A binder to this site on ADP-ribose pyrophosphatase from Gammaproteobacteria has to cover exposed hydrophobic side chains while accommodating the acidic and basic groups scattered among them, on a surface made of both strands and loops. Here a nanobody was varied against that surface, each candidate being built from the current lead and compared with it. The structures and the effects on binding were all computed rather than measured, and are at best plausible estimates.

Target sequence: MRKTLQKTFSQSDVNILSEKTCYSGFLKIKQFQLKCRLFQGGWSEVFTRELVLRTPGVGVLLYDSKLDKLLMIEQFRIGCLQDDQNGPWALELVAGLIEDGEGSADVARREAEEEAGITLNRLISVCEYYNSPGASSEKLSIYCALIDLSNIEEGIFGLASEAENIRSIIIDRSTAEAAVQSGQINNAMSIIAIQWLALNLHELQHDQ

Starting nanobody: EVQLVESGGGLVQAGGSLRLSCVASGITLSTYYVAWYRQPPGNERDWVATIFYEATFYADSVKGRFTVSRDNAKNTLYLQMNSLEPEDTATYYCWDGFKDIWGQGTLVTVSS

The predicted pose of the binder on its target:
């Protein structure tokens, strides 16, 4: 039985021959010609890969451990346009992209103010992960923030100039858990965060 | 005004070294995806080196001789070029890959 997970290859086992921009609008798409080492030995033939370049992102799970409630948001997501069962409005964490010169925790605080009207104090690190590594460089960080929802009301947020319209939603943690199970909550960041919360619930509620 | 400005080019003898700088103004240089390219006389622009997040990648022709780095506090991308060869003669461009912005270039001439 393996005691340590160890990969066979690293960055030195990739040889990039060329790169170019295929598209540069809101999305940035690069094309690479490259070779990789083969597990059976030697190098591959030259092959092409396309990459959607994305800056890193951050999401924050807003949890009231006394009330056992979450604050989540609802907004339109073009990637869900085809979903005829759940529709293209997603239930998500408060989230945003990390811009140049920002730290991930600072972004979590800024986005909570902008999307939910909440000032955060302590942040608990949940995890980091690649969202779709076969085609995108998007790497996401998740935090959990313990907050007091007793005096917070649901509201409408976002910048009309950017066609951003966000509704905040306060729900029971158990309702969110059931929504993950049923597929009503169906984005990876929210699923990971809600399931992490279920695994750590005793510790978070006990310390209140 | 948004621009990238390269400097540090010039004439150098084979075997020598140069350090190129690319200073961004009007924007923050991407901390995620930046690169150097070069255009030899009469040829197309070739990729030289990239900083992608925290990783660096190099064209085979420059591996071991060139080092790309950046100083975020100075909003500057660098290319240290050692053991220069006449084939390295080119106009060198820096590129912010997220914003798709190019510098105007700096000429490097390597004489034998």
């Amino acid at each position: 039985m393996r005691k340590t997970l160890q990969k066979t290859f690293s960055q030195s086992d990739v040889n990039i021959l060329s790169e170019k921009t295929c598209y540069s609008g809101f999305l940035k798409i690069k094309q690479f010609q490259l070779k990789c080492r083969l597990f059976q030995g030697g190098w591959s033939e030259v092959f092409t890969r396309e990459l959607v370049l994305r800056t890193p992102g951050v999401g924050v799970l807003l949890y009231d451990s006394k009330l056992d409630k979450l604050l989540m948001i609802e907004q339109f997501r073009i990637g869900c346009l085809q979903d005829d069962q759940n529709g293209p409005w997603a239930l998500e964490l408060v989230a945003g992209l990390i811009e140049d010169g920002e730290g991930s925790a600072d972004v979590a605080r800024r986005e909570a103010e902008e999307e939910a009207g909440i000032t955060l104090n302590r942040l608990i690190s949940v995890c980091e992960y690649y969202n779709s590594p076969g085609a995108s460089s998007e790497k996401l960080s998740i935090y959990c923030a313990l907050i007091d929802l007793s005096n917070i009301e649901e509201g409408i947020f976002g910048l009309a100039s950017e066609a951003e319209n966000i509704r905040s939603i306060i729900i029971d943690r158990s309702t969110a858990e059931a929504a993950v199970q049923s597929g009503q909550i169906n984005n990876a960041m929210s699923i990971i965060a809600i399931q992490w919360l279920a695994l750590n619930l005793h510790e978070l509620q006990h310390d209140q | 005004e948004v621009q990238l400005v390269e400097s540090g080019g010039g004439l150098v003898q084979a075997g020598g070294s140069l350090r190129l700088s690319c200073v961004a103004s009007g924007i923050t240089l991407s901390t995620y995806y930046v690169a150097w390219y070069r255009q030899p006389p009469g040829n197309e622009r070739d990729w030289v080196a990239t900083i992608f997040y925290e990783a660096t990648f190099y064209a085979d022709s420059v591996k071991g001789r060139f080092t790309v780095s950046r100083d975020n506090a100075k909003n500057t991308l660098y290319l240290q070029m050692n053991s220069l060869e006449p084939e390295d003669t080119a106009t060198y461009y820096c590129w912010d890959g997220f914003k798709d912005i190019w510098g105007q270039g700096t000429l490097v001439t390597v004489s034998s």

Residues are numbered sequentially along each chain, not by an antibody scheme. In the starting model, the binder's framework residues Y37 and W47 lay against the target strand carrying I16 and E19. Its CDR1 reached target E19, loop residues L53 to P56, and D100, while CDR2 and CDR3 also met that loop and the nearby strands. Both chains have an aspartate at position 100.

## Candidate 1: Y33->N

With Y33->N in CDR1, the nanobody was predicted to bind far worse, and the starting design was kept. The tyrosine had hydrogen-bonded to target E19 and rested against L53, whereas the variant could not be placed reliably. Asparagine can also form hydrogen bonds, but probably lacked the reach and nonpolar surface to do both jobs.

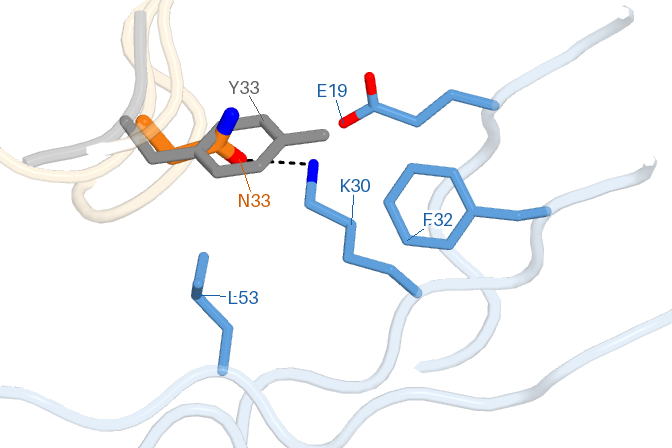
Binder Y33->N near target E19, K30, F32 and L53, with the old side chain gray, the new one orange and target residues blue. Only one of the repeated predictions is pictured each time, with dashes for its possible hydrogen bonds; some don't hold up in repeat predictions, and the text doesn't count them.

## Candidate 2: T31->K + G97->Y

The predicted effect of T31->K + G97->Y was positive, and this candidate became the current lead. In CDR1, lysine gave up the threonine's hydrogen bonds to target D100. In CDR3, where glycine had only grazed the surface, tyrosine lay against target K28, L53 and T55 and hydrogen-bonded to the L53 backbone. Binder Y33 and Y37 also gained contact with target K30. Filling the space at position 97 seems the likelier source of the gain, although neither substitution was tested alone.

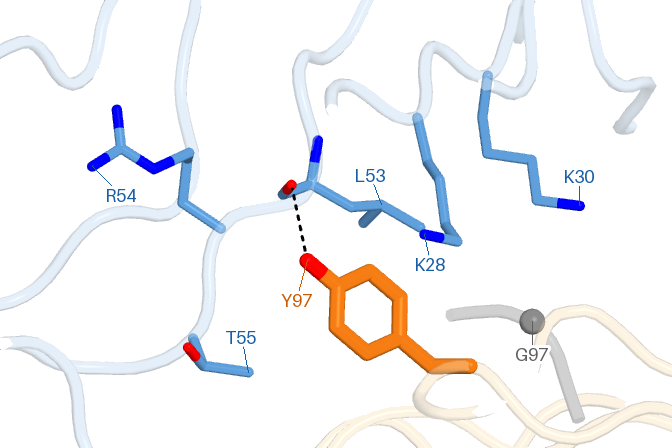
Binder G97->Y among target K28, K30, L53, R54 and T55.

## Candidate 3: F98->K

F98->K in CDR3 left predicted affinity about the same and was not adopted. Phenylalanine had touched target T55 and D100, while lysine lost T55 and formed a salt bridge to the aspartate. The new charge pair may simply have offset the lost packing.

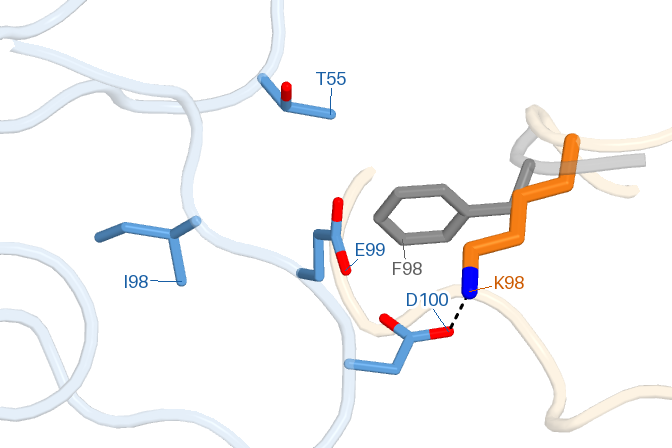
Binder F98->K beside target T55, I98, E99 and D100.

## Candidate 4: L29->F + Y97->F

The candidate carrying L29->F + Y97->F was expected to be a weaker binder and was set aside. F29 in CDR1 made no lasting contact. F97, lacking a hydroxyl, lost the bond to the target L53 backbone and exchanged T55 for T21 and K30. Binder D100 also lost its hydrogen bond to target S24. Either this CDR3 rearrangement or the added bulk in CDR1 could have been responsible.

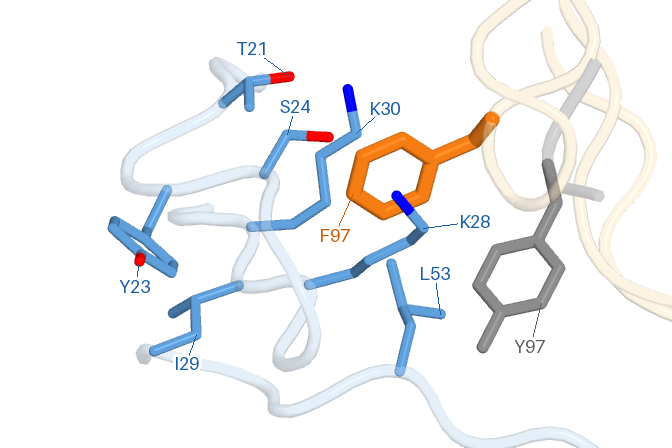
Binder Y97->F with target residues including T21, S24, K28, K30 and L53.

## Candidate 5: S30->F

Predicted affinity was higher with S30->F in CDR1, which was carried forward. Serine had only brushed target D100, phenylalanine found no consistent partner, and binder F98 lost its contact with that same aspartate. The contacts did not explain the improvement.

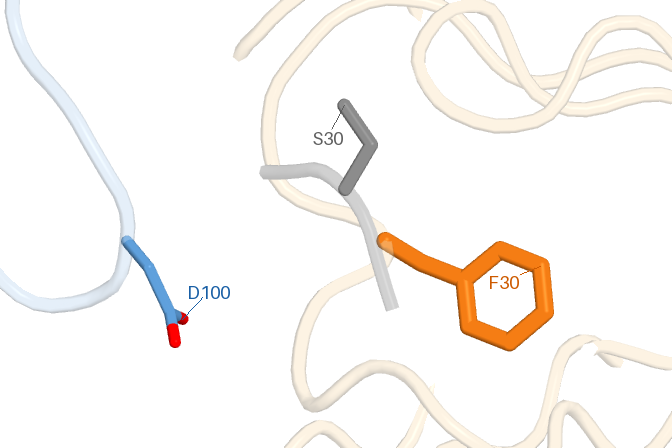
Binder S30->F near target D100.

## Candidate 6: Y53->V

Y53->V in CDR2 gave a design predicted to bind better, and it became the current lead. The tyrosine had leaned on target P56, whereas valine made no persistent contact. A smaller side chain may have let the loop settle more comfortably, but no new interaction accounted for the gain.

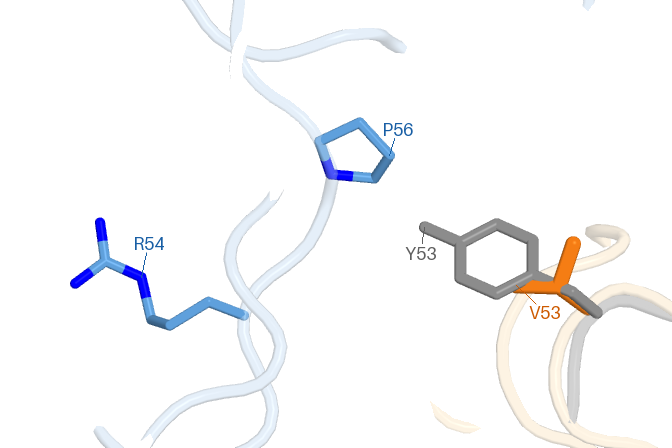
Binder Y53->V beside target R54 and P56.

## Candidate 7: Y97->W

Y97->W in CDR3 had a strongly negative predicted effect and was rejected. Tryptophan touched target K28, L53 and T55, just as tyrosine did in the current lead, where the bond to the L53 backbone was no longer seen. The losses lay elsewhere: binder T28, Y32 and W95 parted from target D100, T55 and K28, respectively. The larger ring may have displaced its neighbours.

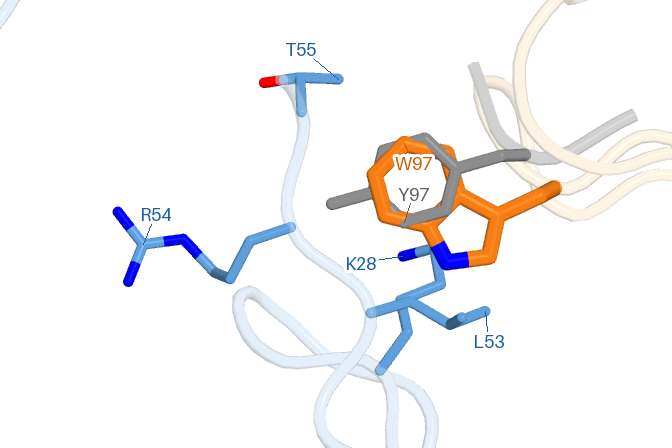
Binder Y97->W among target K28, L53, R54 and T55.

## Candidate 8: F52->N

Predicted affinity was much lower with F52->N in CDR2, so the phenylalanine stayed. Its ring had covered target L51, L53 and S137, and without it no dependable binding arrangement emerged. A small polar amide was presumably a poor partner for the leucines.

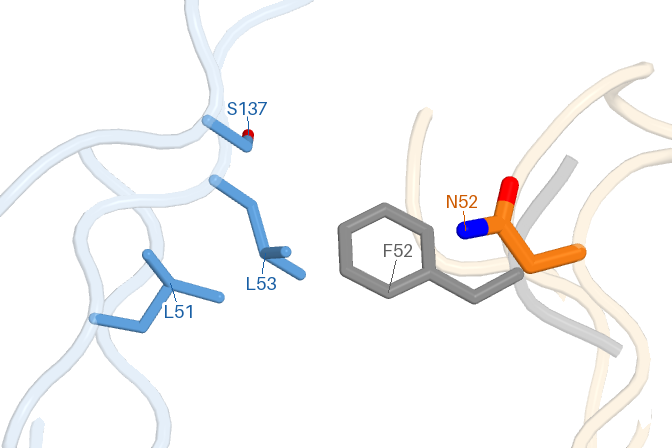
Binder F52->N, laid onto the earlier design's pose, with target L51, L53 and S137.

## Candidate 9: F30->H

The F30->H variant in CDR1 was predicted to bind worse and was dropped. Histidine made slight contact with target T55 and D100, where phenylalanine had held none steadily. Farther away, binder Y32 gained contact with target L53, but binder D100 lost a salt bridge to target K28. Any effect of position 30 therefore seemed indirect.

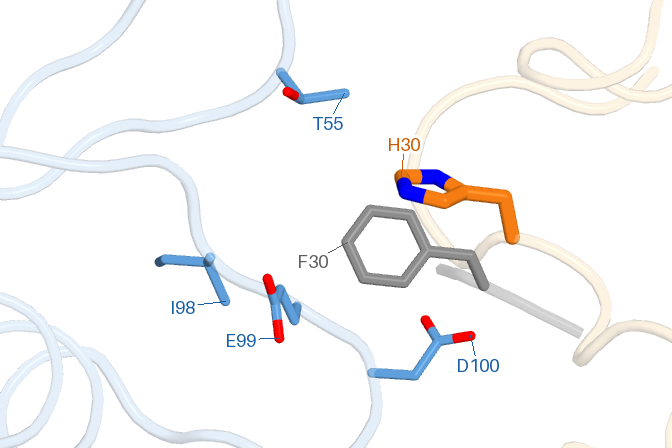
Binder F30->H near target T55, I98, E99 and D100.

## Candidate 10: F52->S

F52->S was expected to yield a far weaker binder, and the current lead stood. As with asparagine, the complex could not be modelled with confidence. Both replacements removed the ring from target L51, L53 and S137, suggesting that this patch needed a sizeable hydrophobic cover.

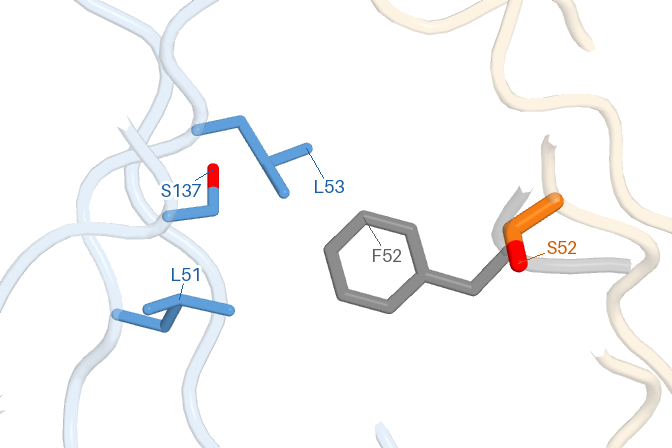
Binder F52->S, superimposed on the earlier design's pose, beside target L51, L53 and S137.

## Candidate 11: Y33->M + T50->H

Together, Y33->M + T50->H sharply lowered predicted affinity and were discarded. The variant had no convincing placement. Methionine could not reproduce the tyrosine's hydrogen bond to target E19, and histidine added bulk in CDR2 where threonine had just reached that glutamate. Their contributions could not be separated.

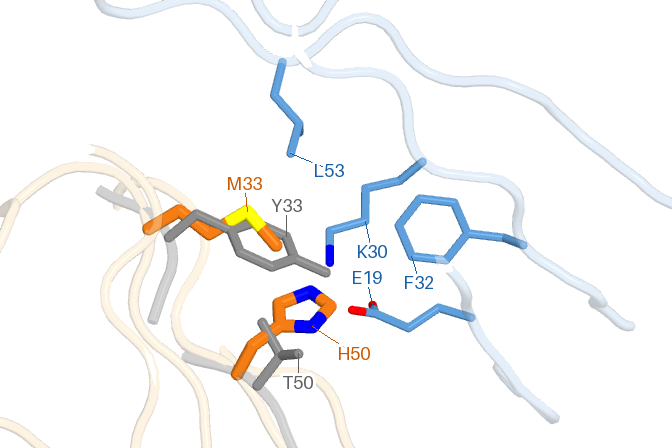
Binder Y33->M + T50->H with target E19, K30, F32 and L53.

## Candidate 12: T50->A + A55->D

With T50->A + A55->D in CDR2, the nanobody was predicted to bind far worse, and neither substitution was kept. The original residues had only skimmed target E19 and Q11, respectively, yet the variant's position on the target became uncertain. Such marginal contacts did not explain so large a loss, which might instead reflect a disturbed CDR2 shape.

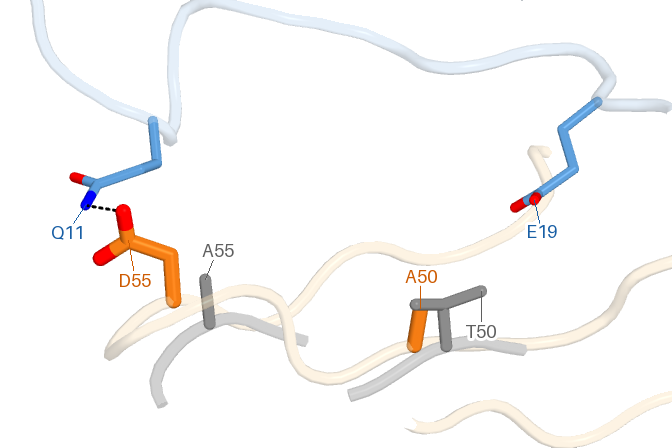
Binder T50->A + A55->D near target Q11 and E19.

## Candidate 13: F57->W

The predicted effect of F57->W in CDR2 was neutral, so the current lead was retained. Tryptophan preserved the contact with target I16 and extended to Q11 and V14. Covering more of this region brought no evident benefit.

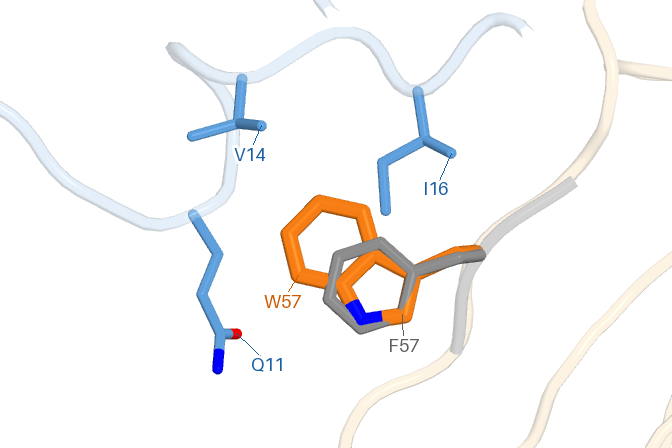
Binder F57->W beside target Q11, V14 and I16.

## Candidate 14: Y33->V

Y33->V in CDR1 produced what was expected to be a much weaker binder and was not pursued. Tyrosine had bonded to target E19 while lying against K30 and L53, but the valine variant found no well-defined position. Together with the asparagine result, this suggested that neither a short polar nor a short hydrophobic group could replace a ring tipped with a hydroxyl.

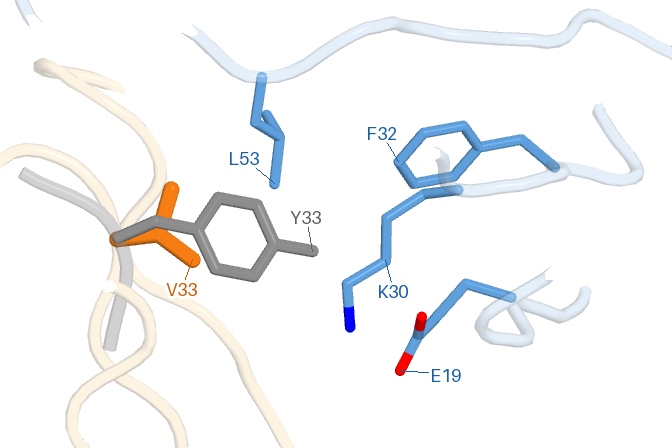
Binder Y33->V among target E19, K30, F32 and L53.

## Candidate 15: T50->V

Predicted affinity was essentially unchanged by T50->V in CDR2, and threonine was kept. The faint contact with target E19 disappeared, as did the hydrogen bond from binder T28 to target D100. Since valine resembles threonine in shape, the hydroxyl appeared dispensable.

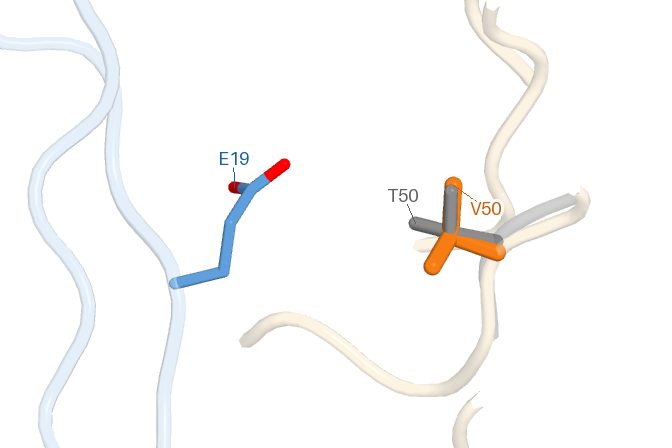
Binder T50->V near target E19.

## Candidate 16: D100->N

D100->N in the binder's CDR3 had a negative predicted effect and was not carried forward. Asparagine kept the hydrogen bond to target S24 and still lay against K28, but could not form the salt bridge to that lysine. With size nearly conserved, the missing charge was the most likely cause.

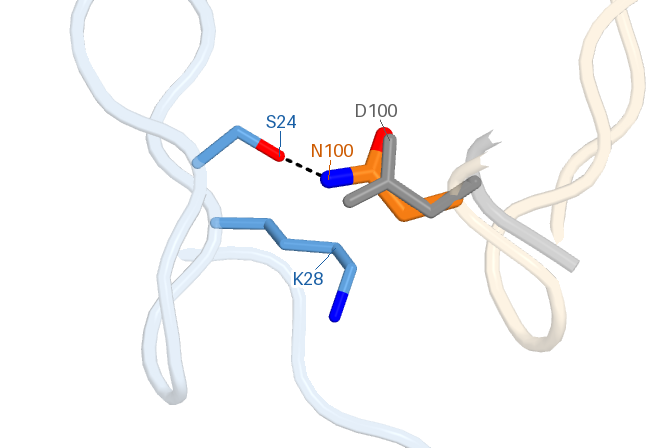
Binder D100->N with target S24 and K28.

## Candidate 17: Y97->D

The Y97->D variant in CDR3 was predicted to bind far worse, leaving the current lead in place. Aspartate retained target L53 but lost K28 and T55, and the salt bridge from binder D100 to target K28 also broke. New contacts in CDR1 evidently did not compensate. A short carboxylate was probably ill suited to a space beside a leucine.

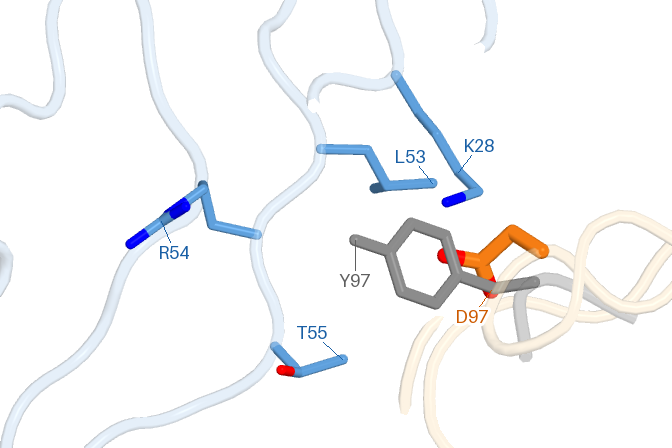
Binder Y97->D among target K28, L53, R54 and T55.

## Candidate 18: F57->Y

With F57->Y in CDR2, the nanobody was predicted to bind about as well as before, and the substitution was not adopted. Tyrosine kept target I16 and added Q11, to which binder T56 formed a backbone hydrogen bond, while binder T28 lost its bond to target D100. The position seemed indifferent to which of the tested aromatic rings it held.

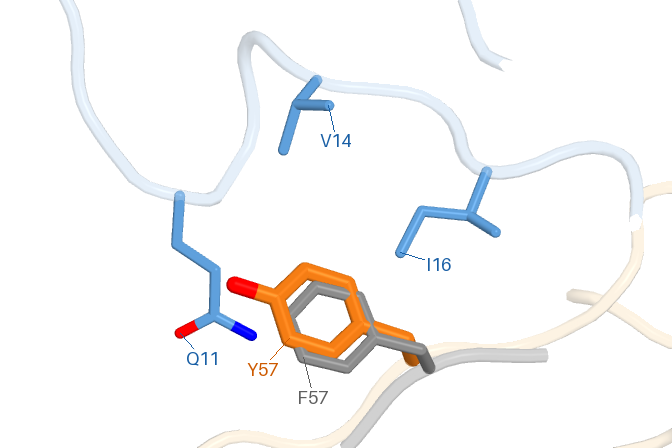
Binder F57->Y beside target Q11, V14 and I16.

## The resulting design and the site's preferences

The best design overall was candidate 6, carrying S30->F + T31->K + Y53->V + G97->Y. It was predicted to bind far better than the starting nanobody, although confidence in its modelled interface was only moderate.

Final sequence: EVQLVESGGGLVQAGGSLRLSCVASGITLFKYYVAWYRQPPGNERDWVATIFVEATFYADSVKGRFTVSRDNAKNTLYLQMNSLEPEDTATYYCWDYFKDIWGQGTLVTVSS

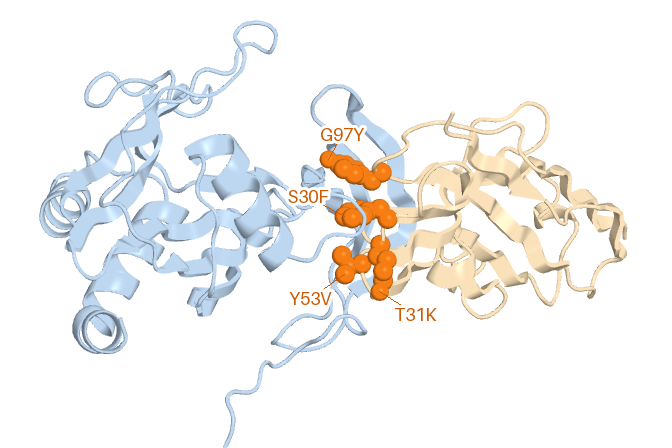
The whole final complex, with the target pale blue, the binder pale orange and side chains that differ from the start shown as orange spheres.

The predictions favored a binder that surrounds target L53 with aromatic side chains. Position 33 preferred tyrosine, which also reached target E19, and position 52 preferred a hydrophobic ring over target L51 and L53. Position 97 did best with tyrosine spanning target K28, L53 and T55, while binder position 100 favored a negative charge opposite target K28. Binder Y32, Y37, W47 and W95 supplied further contacts, but were never varied.

Phenylalanine at binder position 30 and valine at 53 were also favored, despite having no lasting target contact. There was more latitude at 57 for other aromatics, at 50 for valine and at 98 for lysine. The predictions argued against small side chains at 33 or 52, tryptophan or aspartate at 97, and removal of the binder's charge at 100.